# Point mutations in a nanobody designed against ClpS

The target is the ATP-dependent Clp protease adapter protein ClpS from Pseudomonadota.

Target sequence: MAKTLSRPLLQQQNANRVGPTRKPGLDLLEKDEVKAKRPSMWNIVFYNDDYTSMDFVVFALIGVFHRSTEDALALTLAVHTQGKGIAGTYPFEIAEQKQCEVLLMAKIEEHPLRVEIERV

Starting nanobody, numbered sequentially rather than by an antibody scheme: QVKLEESGGGLVQAGRSLRLSCAASEHLFSKSLLGWFRQAPGKERESVAVINSSGDSTSYADSVKGRFTISRDNAKKTLYLQMNSLKPEDTAVYYCAAFERLGRGGESWGQGTQVTVSS

Predicted starting complex, target first:
Amino acid sequence: MAKTLSRPLLQQQNANRVGPTRKPGLDLLEKDEVKAKRPSMWNIVFYNDDYTSMDFVVFALIGVFHRSTEDALALTLAVHTQGKGIAGTYPFEIAEQKQCEVLLMAKIEEHPLRVEIERV
Amino acid sequence: QVKLEESGGGLVQAGRSLRLSCAASEHLFSKSLLGWFRQAPGKERESVAVINSSGDSTSYADSVKGRFTISRDNAKKTLYLQMNSLKPEDTAVYYCAAFERLGRGGESWGQGTQVTVSS
């Protein structure tokens, strides 16, 4: 599906602009940044463990990943039965942000849930 | 000590209905993801329906959507599976299960009840 939108303009981050080290000169780093018009996508992966409650996993999938309740239940069971499950797939910055959010939630609830991100 | 106990299975003609019941201990009932699973001869056990601890969210296997309904009675600590429009392919041993935690140590299973659907 077209995400939102792809980024038609010269920049991908629907922001007006460039990263912090933007300089007028041309170098390979800047060309590589421009070449990456489609951001790489990353899976956020939950891993099975013996201590994290099923209710917590369902809650996180609904609250952080906006899964429907039906999907959240099925995914939680899949983590249990298959050893892991993909909570969602996002561009790197968003995937890292959501990973950190879930890990913080798990720490507050004293769950040892392992959450990793991996490039698609 | 019996933590989960199924009842209601039996032989039934295709097109008819059965309701399975699962009595659960208070702890399992209040703190667990609850579900019905089934295993047909020579096949792996598969999920049929699950319901969360609050009872407001359910999920069903595609093969039973629209025909089966999972529900819970908190006062009786009983999980139900209403099975309508039964088909021969629904023939299996049906298990009640509770999942408190992600790992295998957090799951509890009943002994199973046979459902046989004849043509």

All structures and effects on binding described here are computational predictions, and none comes from an experiment.

## 1. Leucine 102 to histidine

Mutating leucine 102 to histidine in the binder's CDR3 loop gives a candidate that ranks worse than the starting design. Leu102 lies against target Asn48, Asp49, Thr52, Met54, Val57 and Val79, and its backbone pairs with that of Thr52. Histidine instead meets target Asp50 and Tyr51, hydrogen bonding to the Asp50 backbone. The nanobody shifts, moving its Leu33 to other partners and separating its Phe37 from target Leu77. A polar ring probably fits the partly hydrophobic leucine site poorly.

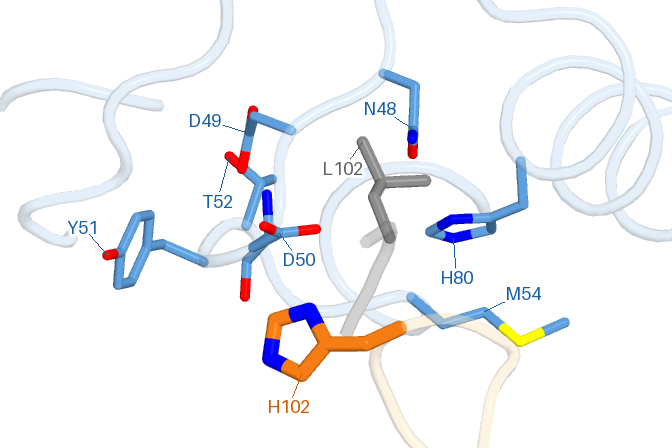
Leucine 102 to histidine, with the old side chain in gray, the new one in orange and target residues, including Asp50, Tyr51 and Thr52, in blue. Throughout, dashed lines are the polar contacts of just the one model drawn; only those that persist from model to model count as bonds in the text.

## 2. Serine 57 to histidine

In CDR2, serine 57 to histidine is predicted to be tolerated, and the starting design remains the running best. Binder Ser57 rests against Thr69 and Leu73 on a target helix, whereas histidine retains only Thr69. The similar ranking suggests that contact with Leu73 from this position contributes little.

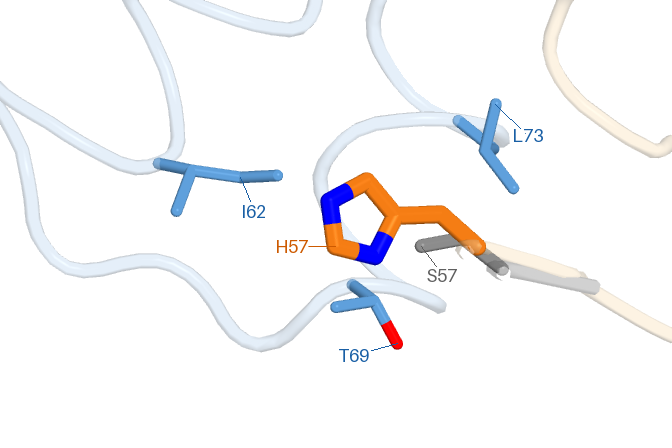
Serine 57 to histidine, beside target Ile62, Thr69 and Leu73.

## 3. Serine 57 to asparagine

The candidate carrying serine 57 to asparagine ranks about level with the running best and is not adopted. Like histidine, asparagine stays against target Thr69 and gives up Leu73. Two polar side chains of different shape thus offer no predicted advantage over serine.

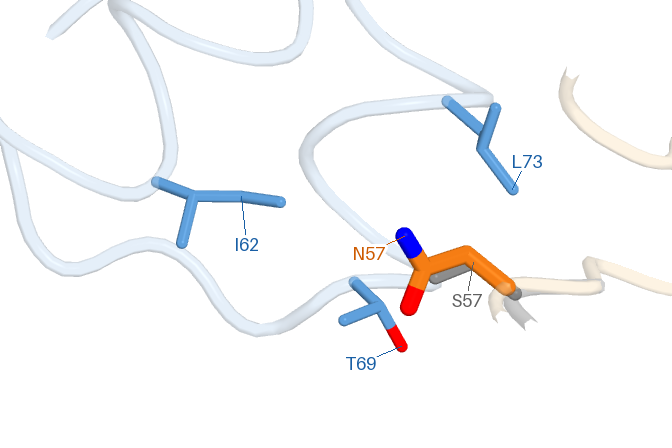
Serine 57 to asparagine, with target Ile62, Thr69 and Leu73.

## 4. Glycine 103 to serine

Changing glycine 103 to serine in CDR3 is predicted to be damaging. Binder Gly103 forms a main-chain hydrogen bond with the backbone of Asp49, in a target loop. The serine candidate cannot be placed reliably on the target, so its contacts are unknown. One possibility is that CDR3 needs a backbone shape that glycine adopts more easily than other residues.

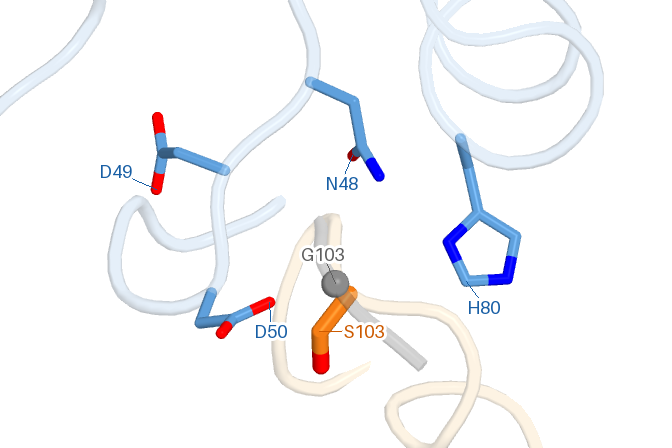
Glycine 103 to serine, with target Asn48, Asp49, Asp50 and His80.

## 5. Serine 57 to glycine

With serine 57 to glycine, the candidate ranks far better and becomes the running best. Serine's contacts with target Thr69 and Leu73 dwindle to a graze, and no new interaction explains the gain. Glycine may let CDR2 turn with less strain beside the target helix, a freedom that neither histidine nor asparagine would provide.

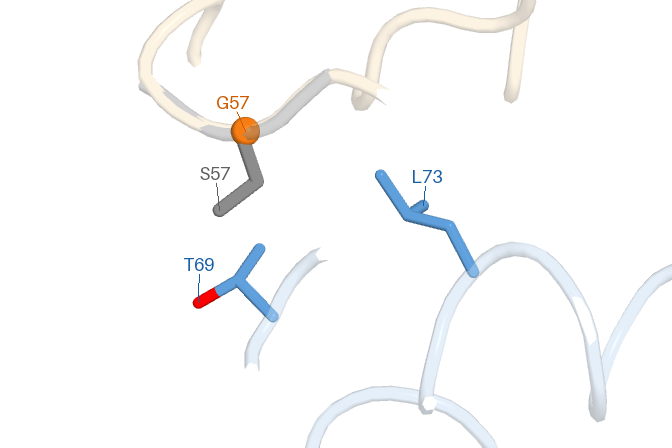
Serine 57 to glycine, next to target Thr69 and Leu73.

## 6. Glutamate 107 to leucine

Glutamate 107 to leucine, in CDR3, is predicted to be strongly damaging relative to the new running best. Binder Glu107 lies against target His80 and hydrogen bonds to it, while leucine hardly reaches that residue. A carboxylate can accept a hydrogen bond from a histidine ring and a hydrocarbon cannot, so the loss of this polar pairing is the likely cause.

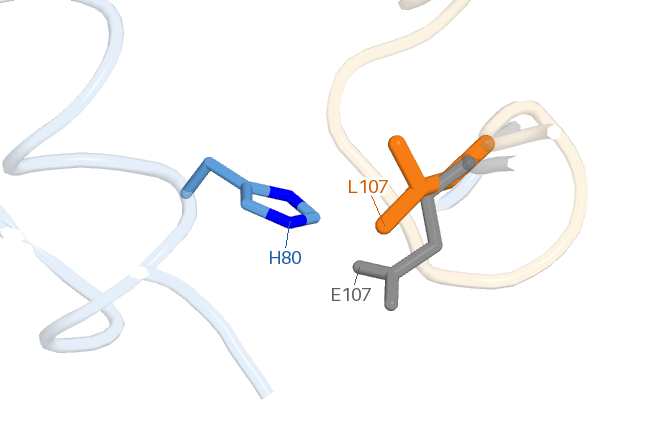
Glutamate 107 to leucine, beside target His80.

## 7. Leucine 33 to alanine

Shortening leucine 33 to alanine in CDR1 produces a candidate that ranks far worse. Binder Leu33 sits against target Met54 and Leu73, two hydrophobic helix residues, whereas alanine keeps no consistent contact with the target. Its methyl group appears too short to cover this nonpolar patch and shield it from water.

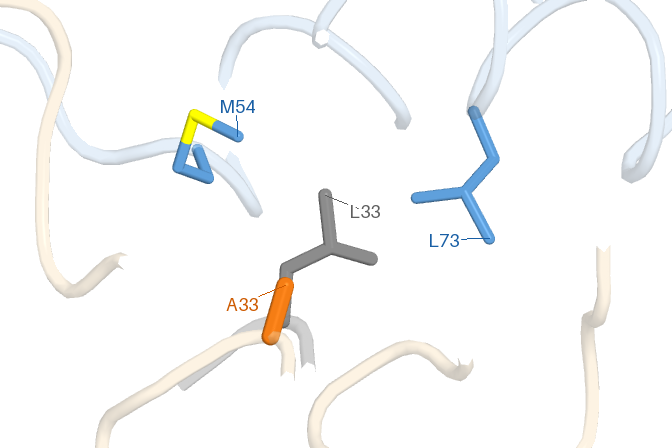
Leucine 33 to alanine, with target Met54 and Leu73.

## 8. Glycine 103 to asparagine

The mutation of glycine 103 to asparagine ranks far worse than the running best. Asparagine preserves the backbone bond with target Asp49, adds contact with Asp50 and bonds through its main chain to His80. Binder Arg101 also gains a backbone bond to target His80 and switches a hydrogen bond from the backbone of Asp50 to that of Tyr51. These contacts do not explain the decline, which may instead reflect strain from replacing glycine.

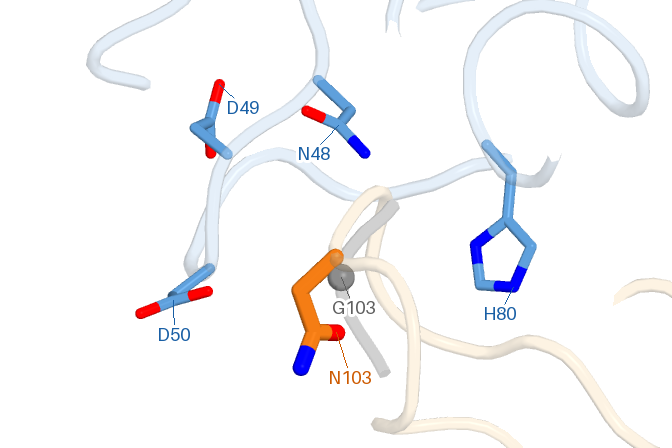
Glycine 103 to asparagine, near target Asn48, Asp49, Asp50 and His80.

## 9. Asparagine 52 to aspartate

Asparagine 52 to aspartate in the binder's CDR2 is predicted to be tolerated, leaving the running best unchanged. Both side chains only brush target Thr69 and Leu73. The mutation adds a negative charge with little change in shape, and the position seems too loosely engaged for that charge to matter.

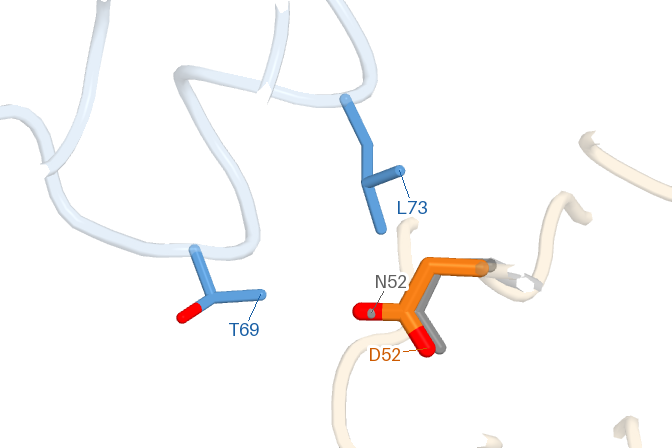
Asparagine 52 to aspartate, alongside target Thr69 and Leu73.

## 10. Glycine 103 to proline

Converting glycine 103 to proline is predicted to be severely damaging. No dependable bound arrangement emerges, so the fate of the backbone bond with target Asp49 is uncertain. Proline restricts the main chain and lacks an amide hydrogen, and either property could disturb the loop geometry that glycine allows.

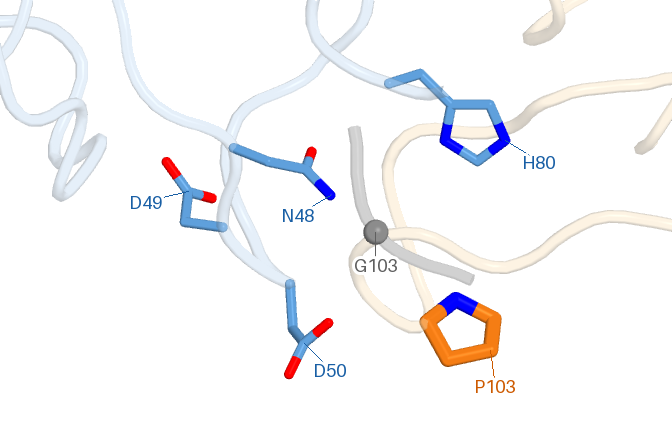
Glycine 103 to proline, with the variant overlaid on the earlier design's pose near target Asn48, Asp49, Asp50 and His80.

## 11. Arginine 101 to lysine

Arginine 101 to lysine in CDR3 is predicted to be advantageous, and it joins Gly57 in the running best. Arginine contacts target Tyr51 and hydrogen bonds to the Asp50 backbone. Lysine lies against both residues, bonds to the Tyr51 backbone and uses its own main chain to bond with target His80.

Further backbone bonds appear from binder Gly103 to target His80 and from binder Gly105 to target Asp50. Since the positive charge is conserved, the benefit plausibly comes from a slimmer side chain that lets the loop settle more closely.

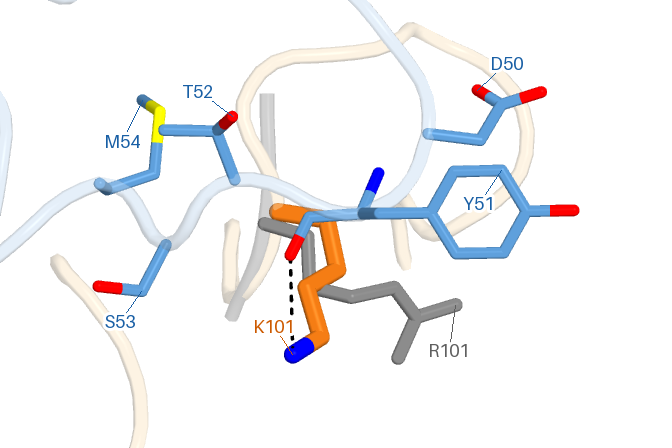
Arginine 101 to lysine, with target residues Asp50 through Met54.

## 12. Glycine 57 to phenylalanine

The candidate with glycine 57 to phenylalanine ranks worse, so the binder keeps Gly57. Where glycine only skims the surface, the aromatic ring lies against target Val58, Phe59, Ile62, Thr69 and Leu73. Meanwhile, the backbone bond from binder Gly105 to target Asp50 disappears. The added hydrophobic contact apparently fails to offset reduced backbone freedom in CDR2 or the disturbance to CDR3.

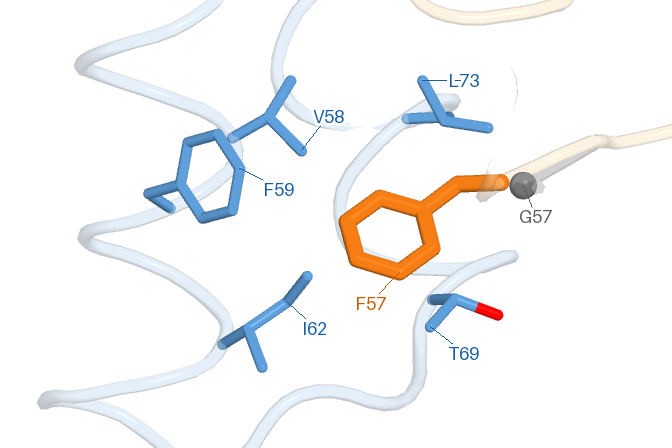
Glycine 57 to phenylalanine, with target Val58, Phe59, Ile62, Thr69 and Leu73.

## 13. Glycine 103 to glutamate

Mutating glycine 103 to glutamate is predicted to be highly damaging. In the running best, the Gly103 backbone bonds to both target Asp49 and His80, but the glutamate candidate's placement is too uncertain to assign contacts. Repulsion from target Asp49 and Asp50 could contribute, although the declines with uncharged replacements point to the loss of glycine itself.

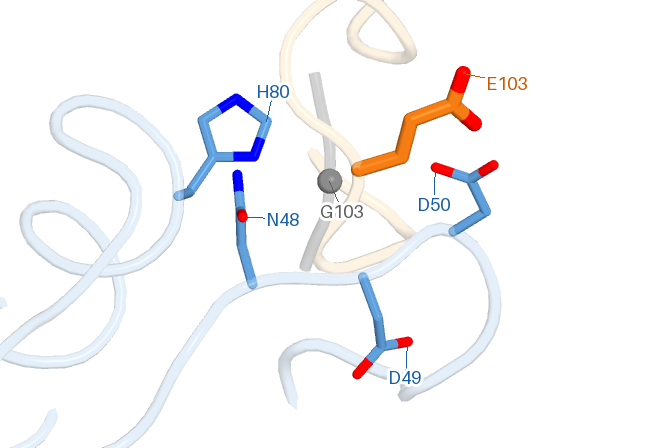
Glycine 103 to glutamate, shown with target Asn48, Asp49, Asp50 and His80.

## 14. Glycine 105 to lysine

Glycine 105 to lysine in CDR3 ranks better and is carried forward with Gly57 and Lys101. The backbone hydrogen bond to target Asp50 persists, and the new residue also rests against that aspartate. This added contact probably helps, as may a positive charge near an acidic target loop, although no salt bridge is modelled.

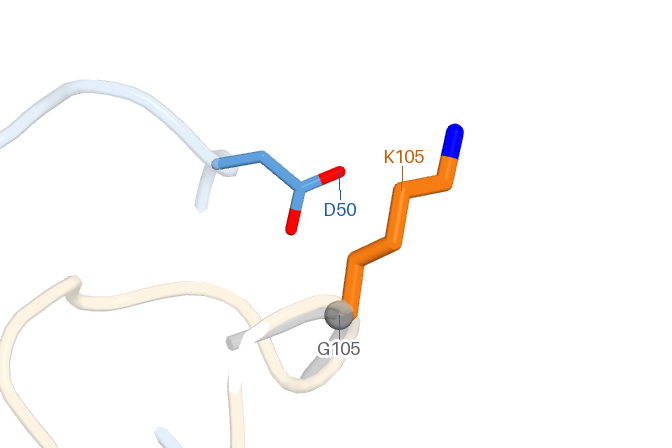
Glycine 105 to lysine, beside target Asp50.

## 15. Lysine 101 to arginine

Reverting lysine 101 to arginine, now with Lys105 present, gives a candidate that ranks far worse. Arginine stays against target Tyr51 and bonds to its backbone, but lacks lysine's contact with Asp50 and main-chain bond to His80. Binder Gly103 exchanges its bond to target His80 for one to Asn48, and binder Lys105 loses its backbone bond to target Asp50. Together with candidate 11, this suggests that position 101 influences how the neighboring loop residues sit.

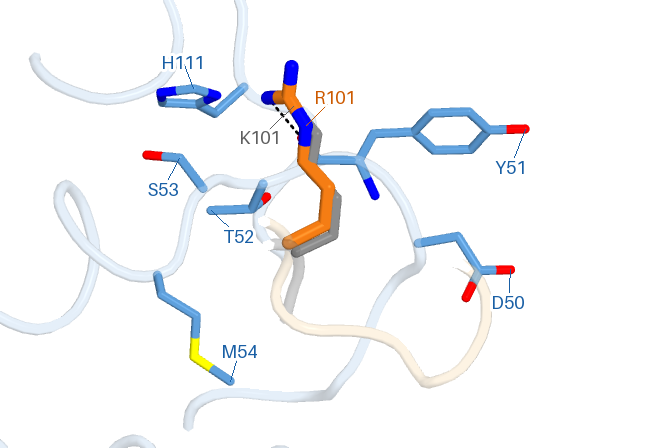
Lysine 101 to arginine, with target Asp50 through Met54 and His111.

## 16. Leucine 102 to serine

The change of leucine 102 to serine is predicted to be very damaging. Serine keeps the backbone bonds to target Thr52 and His80 and adds hydrogen bonds to Asn48 and Asp49, but gives up leucine's close fit against Asn48, Thr52, Val57 and Val79. Binder Lys101 and Gly103 both lose their bonds to target His80, and Lys101 also leaves target Asp50. As with histidine, polar interactions seem a poor substitute for filling the space beside the two valines.

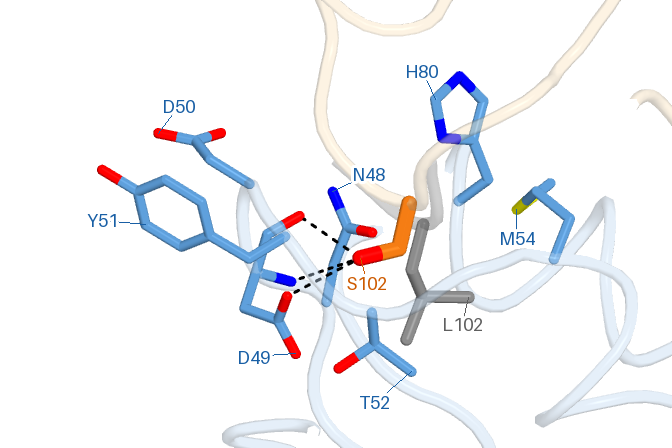
Leucine 102 to serine, among target residues including Asn48, Asp49, Thr52 and His80.

## 17. Arginine 104 to asparagine

With arginine 104 to asparagine in CDR3, the candidate ranks worse than the running best. Arginine lies along target His80 and Thr81, whereas asparagine instead makes a backbone bond to target Asp50. The bonds from binder Lys101 and Gly103 to His80 also vanish. The long arginine side chain may help hold the loop against this target helix.

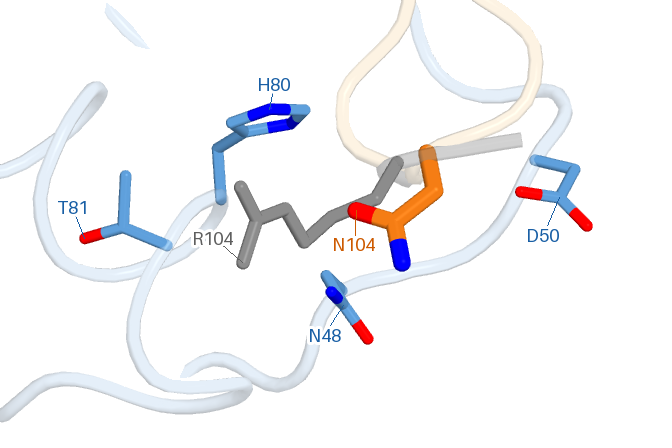
Arginine 104 to asparagine, with target Asn48, Asp50, His80 and Thr81.

## 18. Glycine 103 to tyrosine

Glycine 103 to tyrosine ranks far worse. Tyrosine retains the backbone bonds to target Asp49 and His80 and spreads across Asn48, Asp49 and Asp50, while binder Leu102 gains a backbone pairing with target Asp49. Nothing in these contacts accounts for the result. Because small, large, charged and cyclic replacements all rank below glycine, a conformational requirement is the simplest inference.

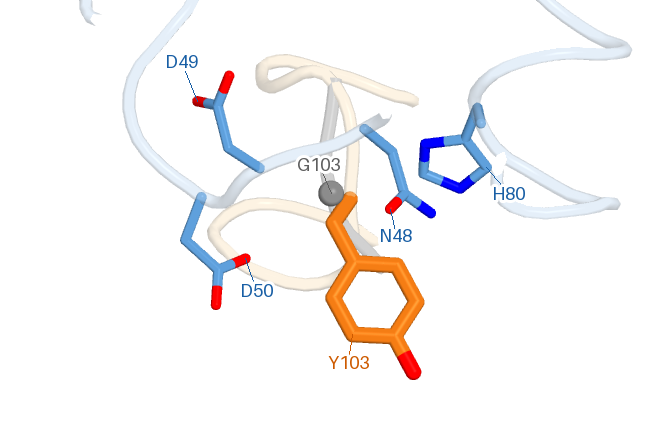
Glycine 103 to tyrosine, beside target Asn48, Asp49, Asp50 and His80.

## 19. Leucine 102 to proline

Changing leucine 102 to proline is predicted to be strongly damaging. Proline contacts only target Tyr51, abandoning the site beside Val57 and Val79 and the backbone bonds to Thr52 and His80. Binder Ser53 also loses its hydrogen bond to target Asp55, binder Glu100 its backbone pairing with target Met54, and binder Lys101 its contact with target Tyr51. Proline is nonpolar, but it probably lacks both the reach and the backbone chemistry needed here.

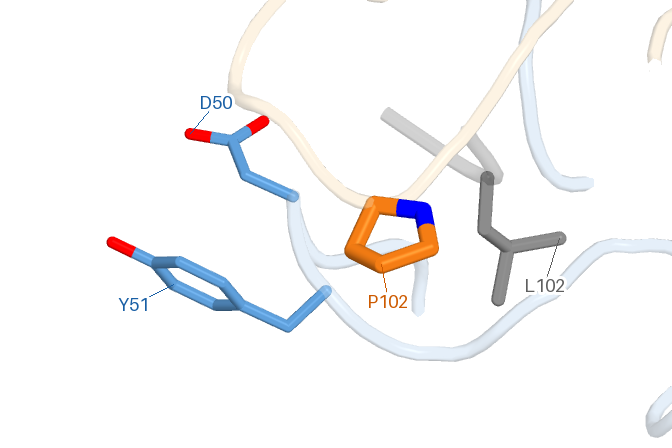
Leucine 102 to proline, with the previous binder overlaid on the new pose near target Asp50 and Tyr51.

## Final design

The best design overall combines serine 57 to glycine, arginine 101 to lysine and glycine 105 to lysine. It ranks far better than the starting nanobody, and its interface is predicted with confidence.

Final sequence: QVKLEESGGGLVQAGRSLRLSCAASEHLFSKSLLGWFRQAPGKERESVAVINSSGDGTSYADSVKGRFTISRDNAKKTLYLQMNSLKPEDTAVYYCAAFEKLGRKGESWGQGTQVTVSS

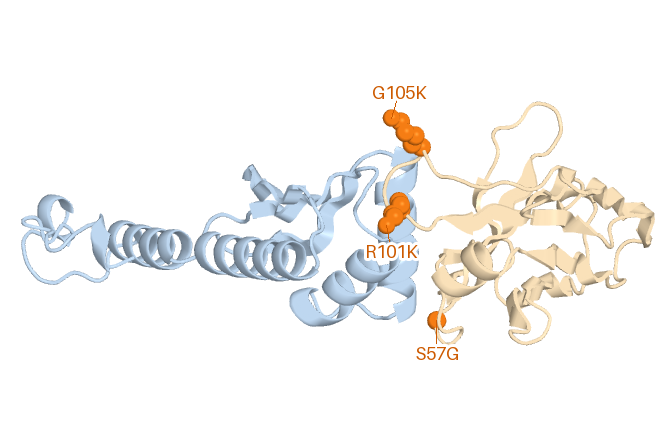
The whole final complex, with the target in pale blue, the binder in pale orange and side chains that differ from the start as orange spheres.

## What the predictions favor against ClpS

The predictions favor a CDR3 whose backbone hydrogen bonds to target Asp49, Asp50, Thr52, Met54 and His80. Within that binder loop, they prefer hydrophobic Leu102 against target Val57 and Val79, followed by flexible Gly103. Lysines at binder positions 101 and 105 suit the surface around target Asp50, while the long Arg104 and the hydrogen-bonding Glu107 engage target His80.

Outside CDR3, they favor a substantial hydrophobic side chain at binder position 33, covering target Met54 and Leu73, and glycine at binder position 57. Binder Phe37 and Phe99 contact target Leu77, binder Ser53 bonds to target Asp55, and binder Lys65 forms a salt bridge with target Glu70, but no candidate tests these positions.

The mutations to avoid in the binder are replacement of Gly103, polar residues or proline at 102, arginine at 101, shortening at 33 or 104, a nonpolar residue at 107 and a bulky ring in place of Gly57. Extra contacts alone are a poor guide to predicted binding, since several candidates gain them and still rank worse.